# A minibinder against a helical patch of a Bacillota phosphotriesterase

The binder covers a mostly helical surface on a phosphotriesterase from Bacillota. One target helix runs through the patch, mixing small and nonpolar side chains with charged ones, and neighbouring helices and loops form the rim.

Target sequence: MMNLEATVTTILGEVQQHKLGIIHPHEHLFLKNGVPAQVDASLVLDDYEKTRKEVALAMTHGVQTIVDAQPIGAGRDALLLRRLSEESGIHIVACTGFHKLVFYAQNHWIHTASSEALTELFVTEITKHLYRDGEDDWPSTAITGKAGLIKTAADMQGVGGRYFSLFTAAAAAAKLTNTAIMSHTEMGYHALEQIAFYEKHEVPPEQLIICHLDRKVENLDYMLHVAESGVYLELDTIGRFRYHSDEDEVKMILKLLDKGHEDRILLSLDTTNKRMRHYNGGDLGLDYLQVTFLPMLRKAGVGENIIRKITIANAARALAK

Starting binder, 63 residues: MSEEEKKRVKAELKEKMKDMTAEEMQQLAKDVYKIAENDENSEYYYDIVFIVARVMHEIKDER

Structure prediction before any mutation:
């Protein structure tokens, strides 16, 4: 039974856990042209009309909630996220936190700010207001809205070096606000290290969403080991054929289900401007999960009670507080 | 559309949609989306897509 008092913080306000509908827990709706695009040209989503069309398409297939996984300072556009949610009626969960250091200019405050200052920034964005700035200087301009999730990220080095201070700040904010952490892994590397780090900092596995384990099909045994910790597994390489086929993704899901992990699976697309239909004539779209992938799961024998868990209930529970 | 017009259209669509099955509502949303993609007045029809999707969600939530 859902907790009727539990809510998810969206950019327009609190939404009861049972009213979120179908959730895409890892997408990017807006991504300002900046350092991320310099690293990878596909990492810019700065055309409101094109994003609006993608969201409209997804909504025709029942998508009612989208998490924008872009944190402050790494290209997040909180004003456009708020505008889109107001115009479309879709629930948008914004993130505070941080991304990989490569996505920031060398002189950005993310490289030097104290763990204590970062904790205060993240808590402010969760409990008081988002900032609309922060791409260059420390943020100072508030907007109405709050973050409902803390994004964290590590690269192949794991939680060491500068990331140690960043992860420490995120853990403190998560503990103080009872807010979920959604953490980027590089192809699954160091997932267990991140989980152990958060547990030592009093953030339990059920407060963690671990991303990108499905980027390599050979990660299945490792993914099953990660699943035993009780974290949410966010499978977000659906339709990303440079990593593997969707048939391989189905096989990974079937194995997780066979091992009893149906209550911890989250599904998403993690699209870029190259893959979206309206940006560069991409061959996917935010409808791909509903139109193409879920039918493959059904054909493989996955029942509607499981489909509802992995597309609605699990993500709603992971985000609710 | 103006906010007043959006409210009026939403009320009308909710009345028309209240007796539709989930499948019929989804088909209506898809049909309006196709019109939005192919019509000179596409901004108007994208507004209609958003309204239909919101109404569909509200009706399903109420059932």
């Amino acid at each position: 039974m859902m907790n009727l008092e539990a809510t998810v913080t969206t950019i327009l306000g609190e939404v009861q856990q049972h009213k979120l509908g179908i959730i895409h827990p890892h997408e990017h709706l807006f991504l300002k042209n900046g350092v991320p695009a310099q690293v990878d040209a596909s990492l810019v989503l700065d055309d409101y009309e094109k994003t609006r069309k993608e969201v409209a398409l997804a909504m025709t297939h029942g998508v009612q909630t989208i998490v924008d996984a872009q944190p402050i300072g790494a290209g997040r556009d909180a004003l456009l996220l708020r505008r889109l949610s107001e115009e479309s009626g879709i629930h948008i969960v914004a993130c505070t936190g941080f991304h990989k250091l490569v996505f920031y200019a060398q002189n950005h405050w993310i490289h030097t700010a104290s763990s204590e200052a970062l904790t205060e920034l993240f808590v402010t964005e969760i409990t008081k207001h988002l900032y609309r700035d922060g791409e260059d200087d420390w943020p100072s301009t508030a907007i109405t809205g709050k973050a409902g999730l803390i994004k964290t990220a590590a690269d192949m080095q794991g939680v060491g070096g500068r990331y140690f201070s960043l992860f420490t700040a995120a853990a403190a904010a998560a503990k103080l606000t009872n807010t979920a952490i959604m953490s980027h892994t590089e192809m699954g590397y160091h997932a267990l290290e991140q989980i152990a780090f958060y547990e030592k900092h009093e953030v339990p596995p059920e407060q963690l969403i671990i991303c990108h384990l499905d980027r390599k099909v050979e990660n299945l045994d490792y993914m099953l080991h990660v699943a035993e910790s009780g974290v949410y597994l966010e499978l977000d390489t659906i339709g990303r054929f440079r990593y593997h086929s969707d048939e391989d993704e189905v096989k990974m899901i079937l194995k997780l289900l066979d091992k009893g992990h149906e209550d911890r699976i989250l599904l998403s697309l993690d699209t870029t401007n190259k893959r979206m239909r309206h940006y560069n004539g991409g061959d996917l779209g935010l409808d791909y999960l509903q139109v193409t992938f879920l039918p493959m799961l059904r054909k493989a024998g996955v029942g509607e009670n499981i489909i509802r868990k992995i597309t609605i209930a699990n993500a709603a529970r992971a985000l609710a507080k | 559309m103006s906010e007043e017009e959006k409210k009026r259209v939403k009320a009308e669509l909710k009345e028309k949609m209240k007796d539709m099955t989930a499948e019929e509502m989804q088909q209506l949303a898809k049909d309006v989306y196709k019109i939005a993609e192919n019509d000179e007045n596409s901004e108007y029809y994208y507004d209609i897509v958003f309204i239909v999707a919101r109404v569909m969600h509200e009706i399903k939530d109420e059932r």

The target's central helix presents R52, K53, A56, L57, M59, T60 and H61. Binder helix 2 lies over target L57, T60 and H61 and reaches H278, while helix 3 crosses target R52, A56 and M59 toward the loops bearing K19, Q64 and G89.

All structures and binding effects here are computed, not measured, and may be mistaken. Each mutant is compared with its parent, the best design up to that point, and every change is in the binder.

## Mutant 1: K14Y

K14Y leaves the modelled interface about the same, and the starting design remains the parent. This helix 1 position has no stable contact with the target as either lysine or tyrosine, so the new ring appears to have nothing to engage.

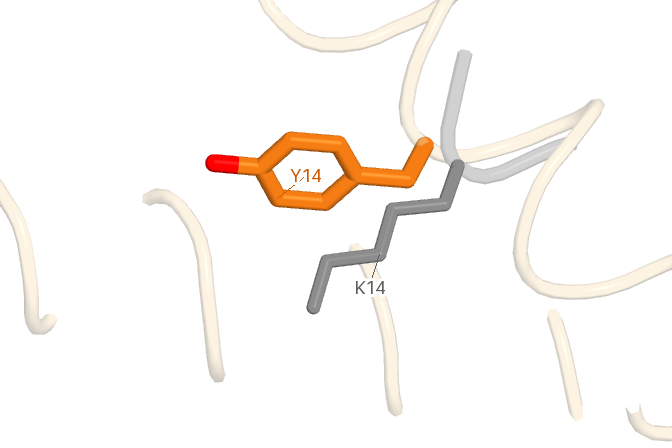
K14Y, with the old side chain gray and the new one orange; target residues, blue in close-ups, are too distant to appear here. These views use one predicted model apiece and draw its polar contacts as dashes; the text follows the consensus of the predictions, so the two can differ.

## Mutant 2: Q26R

Q26R, in helix 2, is expected neither to help nor to hurt, and is not kept. The glutamine hydrogen-bonds to target H61, whereas the arginine only grazes T60 and H61. That bond apparently contributes little, as is common where water can take over a polar contact.

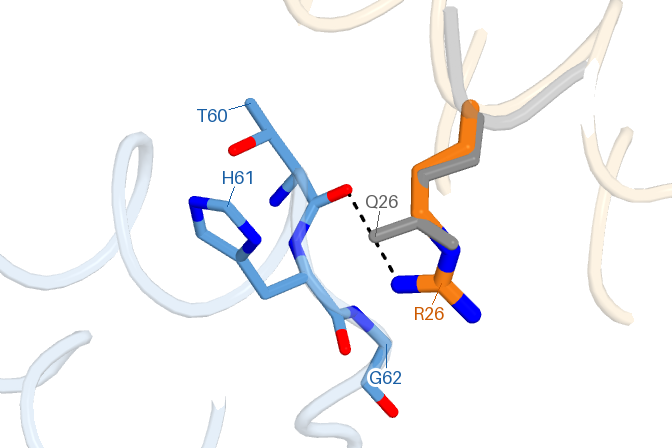
Q26R beside target T60, H61 and G62.

## Mutant 3: A29G and Y33E

With A29G and Y33E together in helix 2, the modelled interface deteriorates sharply. In the parent, binder A29 rests on target T60, and binder Y33 covers target A56, L57 and T60 while hydrogen-bonding to H278. The mutant cannot be placed reliably on the target. Glutamate would put a charge where a ring covered largely nonpolar surface, and glycine tends to loosen helices, but their effects cannot be separated here.

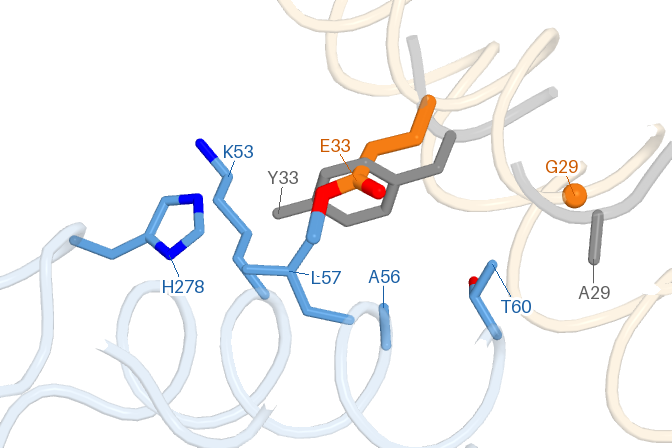
Y33E and A29G with target K53, A56, L57, T60 and H278.

## Mutant 4: K30E and M56A

With K30E in helix 2 and M56A in helix 3, the modelled interface improves, and both changes pass into the new parent. Binder E30 leans on target H61 just as the lysine did. Binder M56 only brushed target M59 and T60, and the alanine makes no lasting contact. Elsewhere, binder D47 is no longer close to the similarly charged target E87. Less repulsion may account for the gain, though neither change can be credited alone.

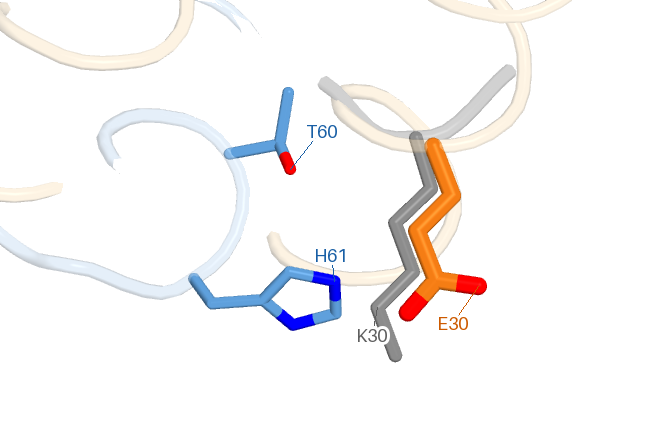
K30E next to target T60 and H61.

## Mutant 5: F50L and H57E

F50L and H57E, both in helix 3, are expected to hurt badly. The parent's F50 sits among target R52, A56, M59 and S88, and its H57 lies against target Q64. The mutant has no dependable bound arrangement, so its contacts cannot be read. The smaller side chain at 50, the new charge at 57, or both could be responsible.

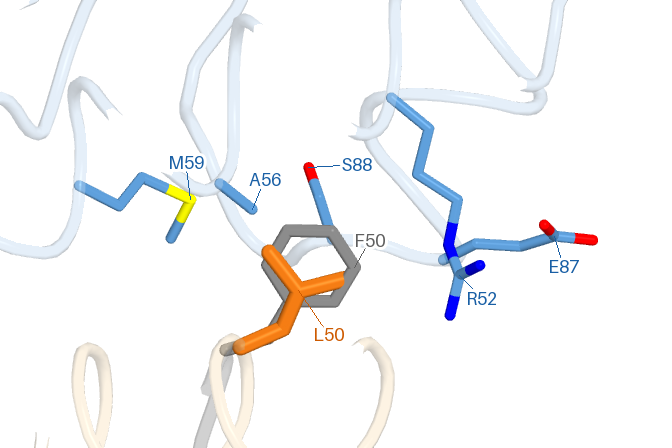
F50L among target R52, A56, M59, E87 and S88.

## Mutant 6: Y33R and R54A

Combining Y33R in helix 2 with R54A in helix 3 makes the modelled interface deteriorate greatly. Binder R33 still reaches target L57 and T60, but loses A56 and the hydrogen bond to H278, and brings its positive charge near target R277. Alanine at 54 gives up the arginine's contacts with target M59 and G89 and its hydrogen bond to Q64. Binder V49 also leaves target A56. Either change offers a plausible reason for the loss.

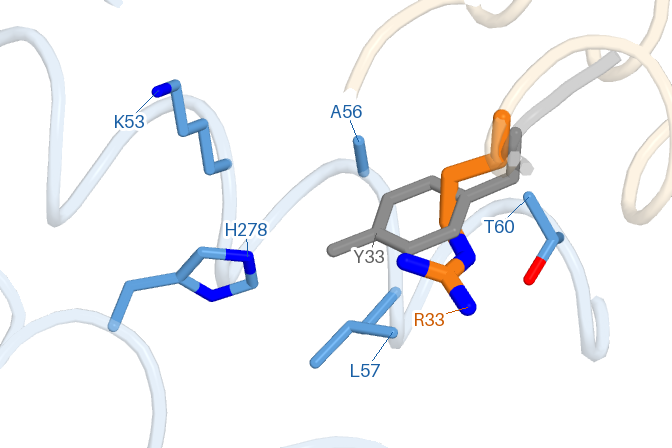
Y33R with target K53, A56, L57, T60 and H278.

## Mutant 7: F50D

On its own, F50D is expected to hurt severely. The helix 3 ring that lay against target R52, A56, M59 and S88 is gone, and the binder's placement becomes uncertain. Aspartate probably cannot cover this partly nonpolar surface, and shedding water from its charge would be costly even with target R52 nearby.

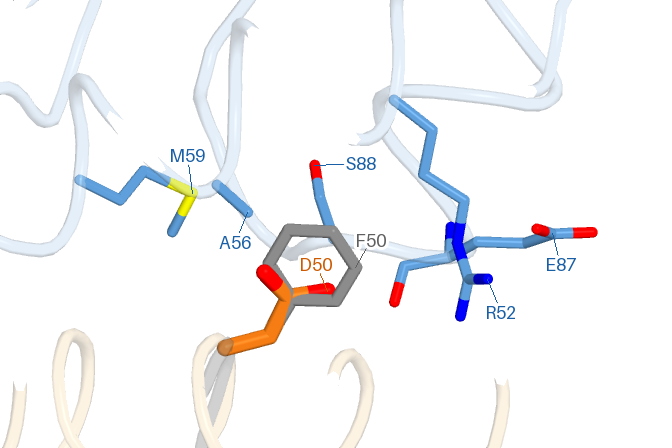
F50D laid onto the parent's pose, with target R52, A56, M59, E87 and S88.

## Mutant 8: V49M and D61K

When helix 3 takes V49M and D61K, the modelled interface deteriorates markedly. Methionine touches target A56 as valine did, and lysine loses the aspartate's faint contact with target H18. Elsewhere, binder A29 leaves target T60, binder A53 leaves target M59, and binder Y33 loses its bond to target H278. New contacts from binder E30, E43 and R54 do not compensate. The longer methionine may shift the binder's seating, although D61K could contribute.

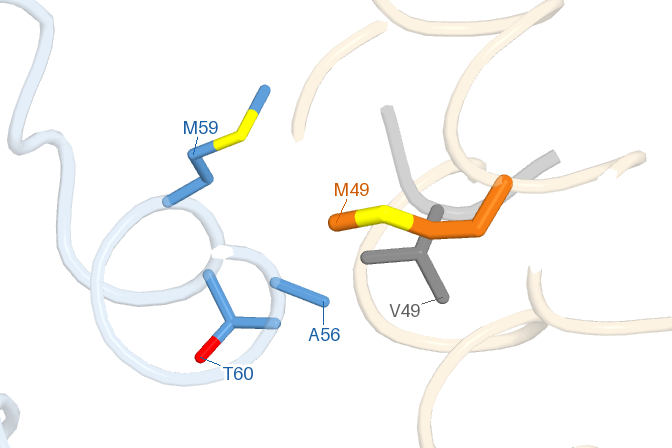
V49M facing target A56, M59 and T60.

## Mutant 9: A53L

A53L, in helix 3, is expected to hurt a great deal. Leucine meets target M59 as alanine did, but binder V49, R54 and H57 lose their respective contacts with target A56, G89 and Q64. Binder R54 now hydrogen-bonds to the backbone of target E86 and E87. The likely reading is that the extra bulk displaces a helix that alanine lets sit close.

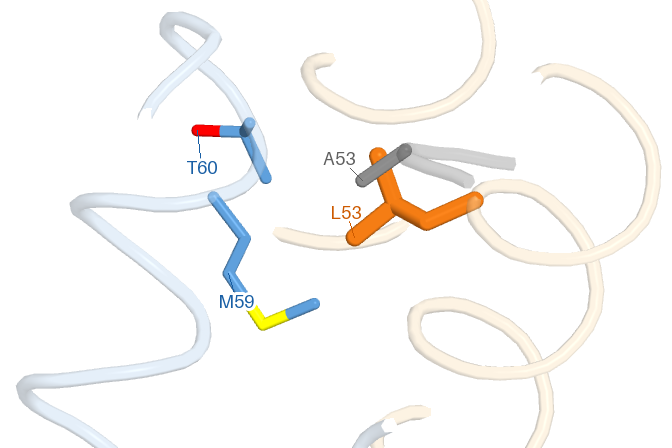
A53L against target M59 and T60.

## Mutant 10: H57L

After H57L, late in helix 3, the modelled interface deteriorates steeply. Leucine keeps the histidine's contact with target Q64, so the local packing explains little. Further away, binder D47 loses a salt bridge with target R52 and again approaches target E87. Histidine's polar ring may help position the helix: in the starting design it hydrogen-bonds to the backbone of target K19, which a leucine side chain cannot do.

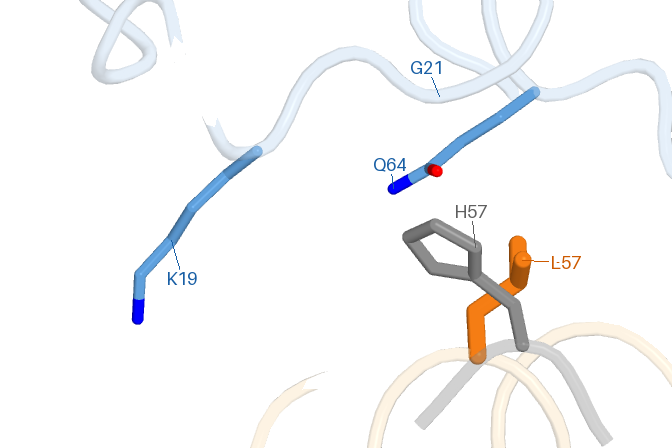
H57L near target K19, G21 and Q64.

## Mutant 11: F50W and H57I

The helix 3 pair F50W and H57I is expected to hurt considerably. Tryptophan keeps the phenylalanine's partners and adds target L84 and E87, while isoleucine stays against target Q64. Binder E37, however, loses a hydrogen bond to target H278. Wider contact evidently need not mean a better fit. The larger ring may be awkward here, or losing the histidine may be enough to explain the result.

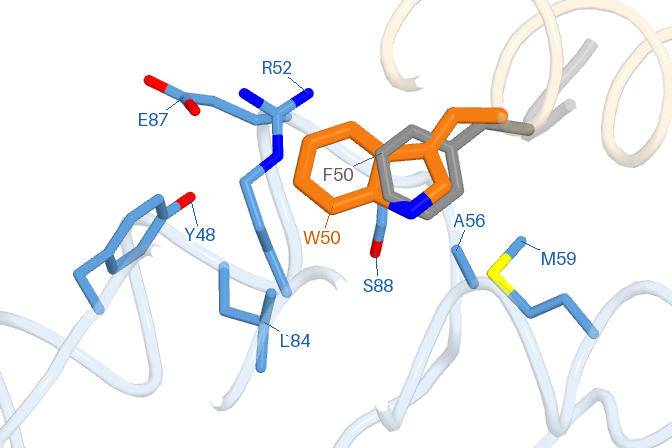
F50W surrounded by target Y48, R52, A56, M59, L84, E87 and S88.

## Mutant 12: Y46S

Y46S, early in helix 3, makes the modelled interface deteriorate substantially. Tyrosine lies across target K53 and A56, whereas serine only skims R52, and the bond from binder E37 to target H278 disappears too. A ring can cover both a lysine's hydrocarbon stem and an alanine's methyl group, and serine is presumably too short for either job.

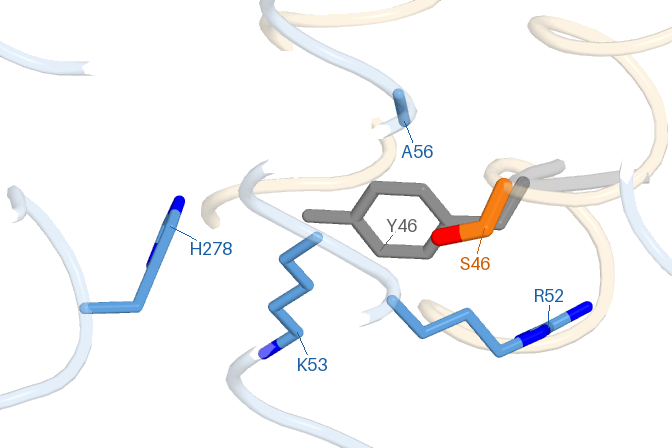
Y46S with target R52, K53, A56 and H278.

## Mutant 13: N38V

After N38V in helix 2, the modelled interface improves, and this mutant becomes the parent. Neither asparagine nor valine holds a contact with the target, but the backbone of binder A53 gains a hydrogen bond to target Q64. The effect seems indirect, perhaps through the way the binder's helices settle together, and the contacts do not establish how it arises.

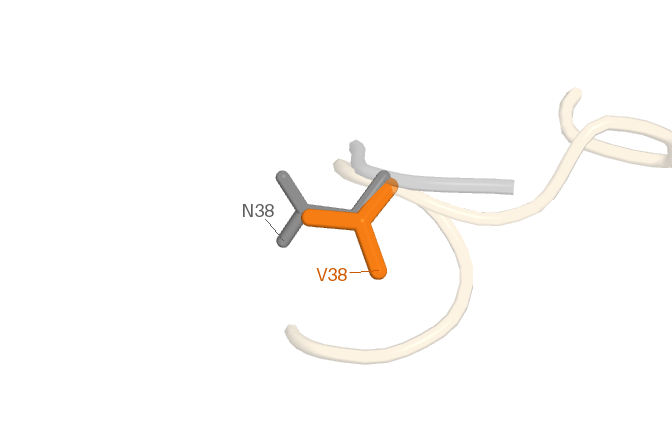
N38V, with no target residue near enough to be drawn.

## Mutant 14: K6A

K6A, in helix 1, is expected to hurt. The lysine only just reaches target E87, and alanine has no persistent contact. The backbone bond from binder A53 to target Q64 is lost, while binder Y33 gains one to the backbone of target K53. A loose attraction between the lysine and the target's glutamate may matter, though so faint a contact is thin evidence.

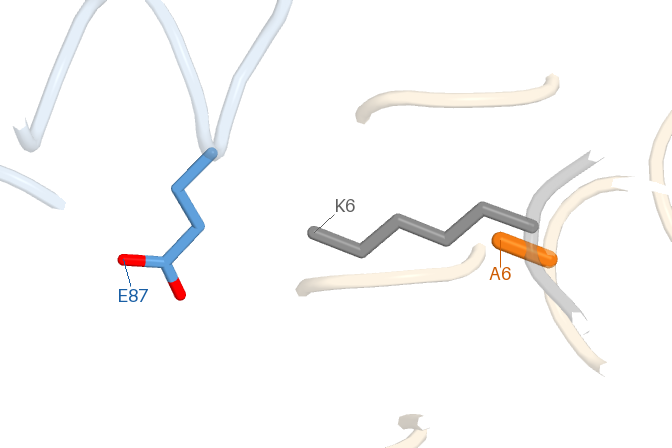
K6A and target E87.

## Mutant 15: E43H and R54H

With E43H and R54H in helix 3, the modelled interface deteriorates. Position 43 looks more comfortable, trading a like-charge approach to target E49 for packing and hydrogen bonds with target R52. Histidine at 54, however, scarcely reaches target Q64 and G89, where arginine lay against M59 and G89 and bonded to Q64. Binder A53 also loses its backbone bond to target Q64. The losses around 54 may outweigh the gains at 43, but neither change is tested alone.

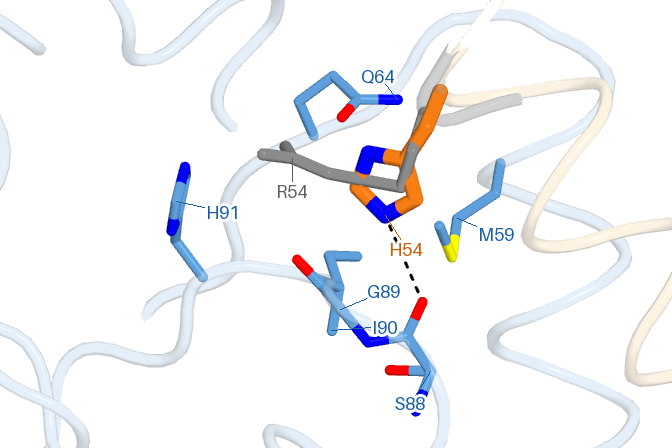
R54H with target M59, Q64, S88, G89, I90 and H91.

## Mutant 16: F50L

F50L, this time alone, is expected to hurt greatly. Leucine retains target A56, M59 and S88 but loses R52 and V55, and the bond from binder A53 to target Q64 goes as well. Being nonpolar is apparently not enough at this helix 3 position, where the reach and flat shape of phenylalanine seem to matter.

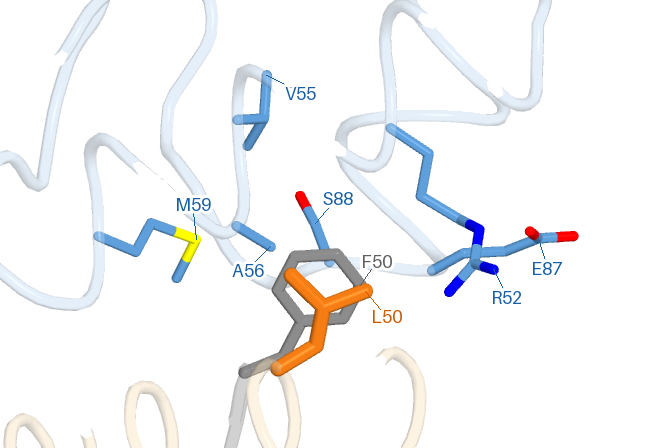
F50L among target R52, V55, A56, M59, E87 and S88.

## What this target wants from a binder

The best design is mutant 13, which carries K30E, M56A and N38V. Its interface is confidently predicted and ranks far above that of the starting design.

Final binder: MSEEEKKRVKAELKEKMKDMTAEEMQQLAEDVYKIAEVDENSEYYYDIVFIVARVAHEIKDER

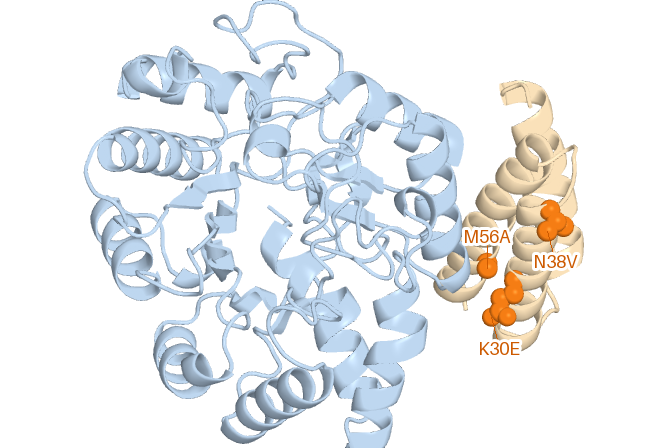
The final complex, with the target pale blue, the binder pale orange and side chains that differ from the start as orange spheres.

The predictions favor aromatic side chains gathered around target A56. Binder F50 spans target R52, V55, A56, M59 and S88, and binder Y46 covers target K53 and A56; single changes support both. Binder Y33 covers target A56 and L57 and bonds to H278, though its evidence comes from paired changes. Between these rings, compact residues are favored: most clearly binder A53 against target M59, and more tentatively binder A29 and V49.

At the rim, the predictions favor polar side chains with enough reach. Binder H57 meets target Q64 and the K19 backbone, binder R54 bonds to target Q64, binder D47 pairs with target R52, and binder E37 bonds to target H278.

On the binder, they argue against shrinking 46 or 50, placing a charge at 50, enlarging 53, making 57 aliphatic or trimming K6, and probably against a charge at 33. The retained changes all lie at the edge of the interface or outside it, so the favored design keeps its aromatic centre intact and varies the surroundings.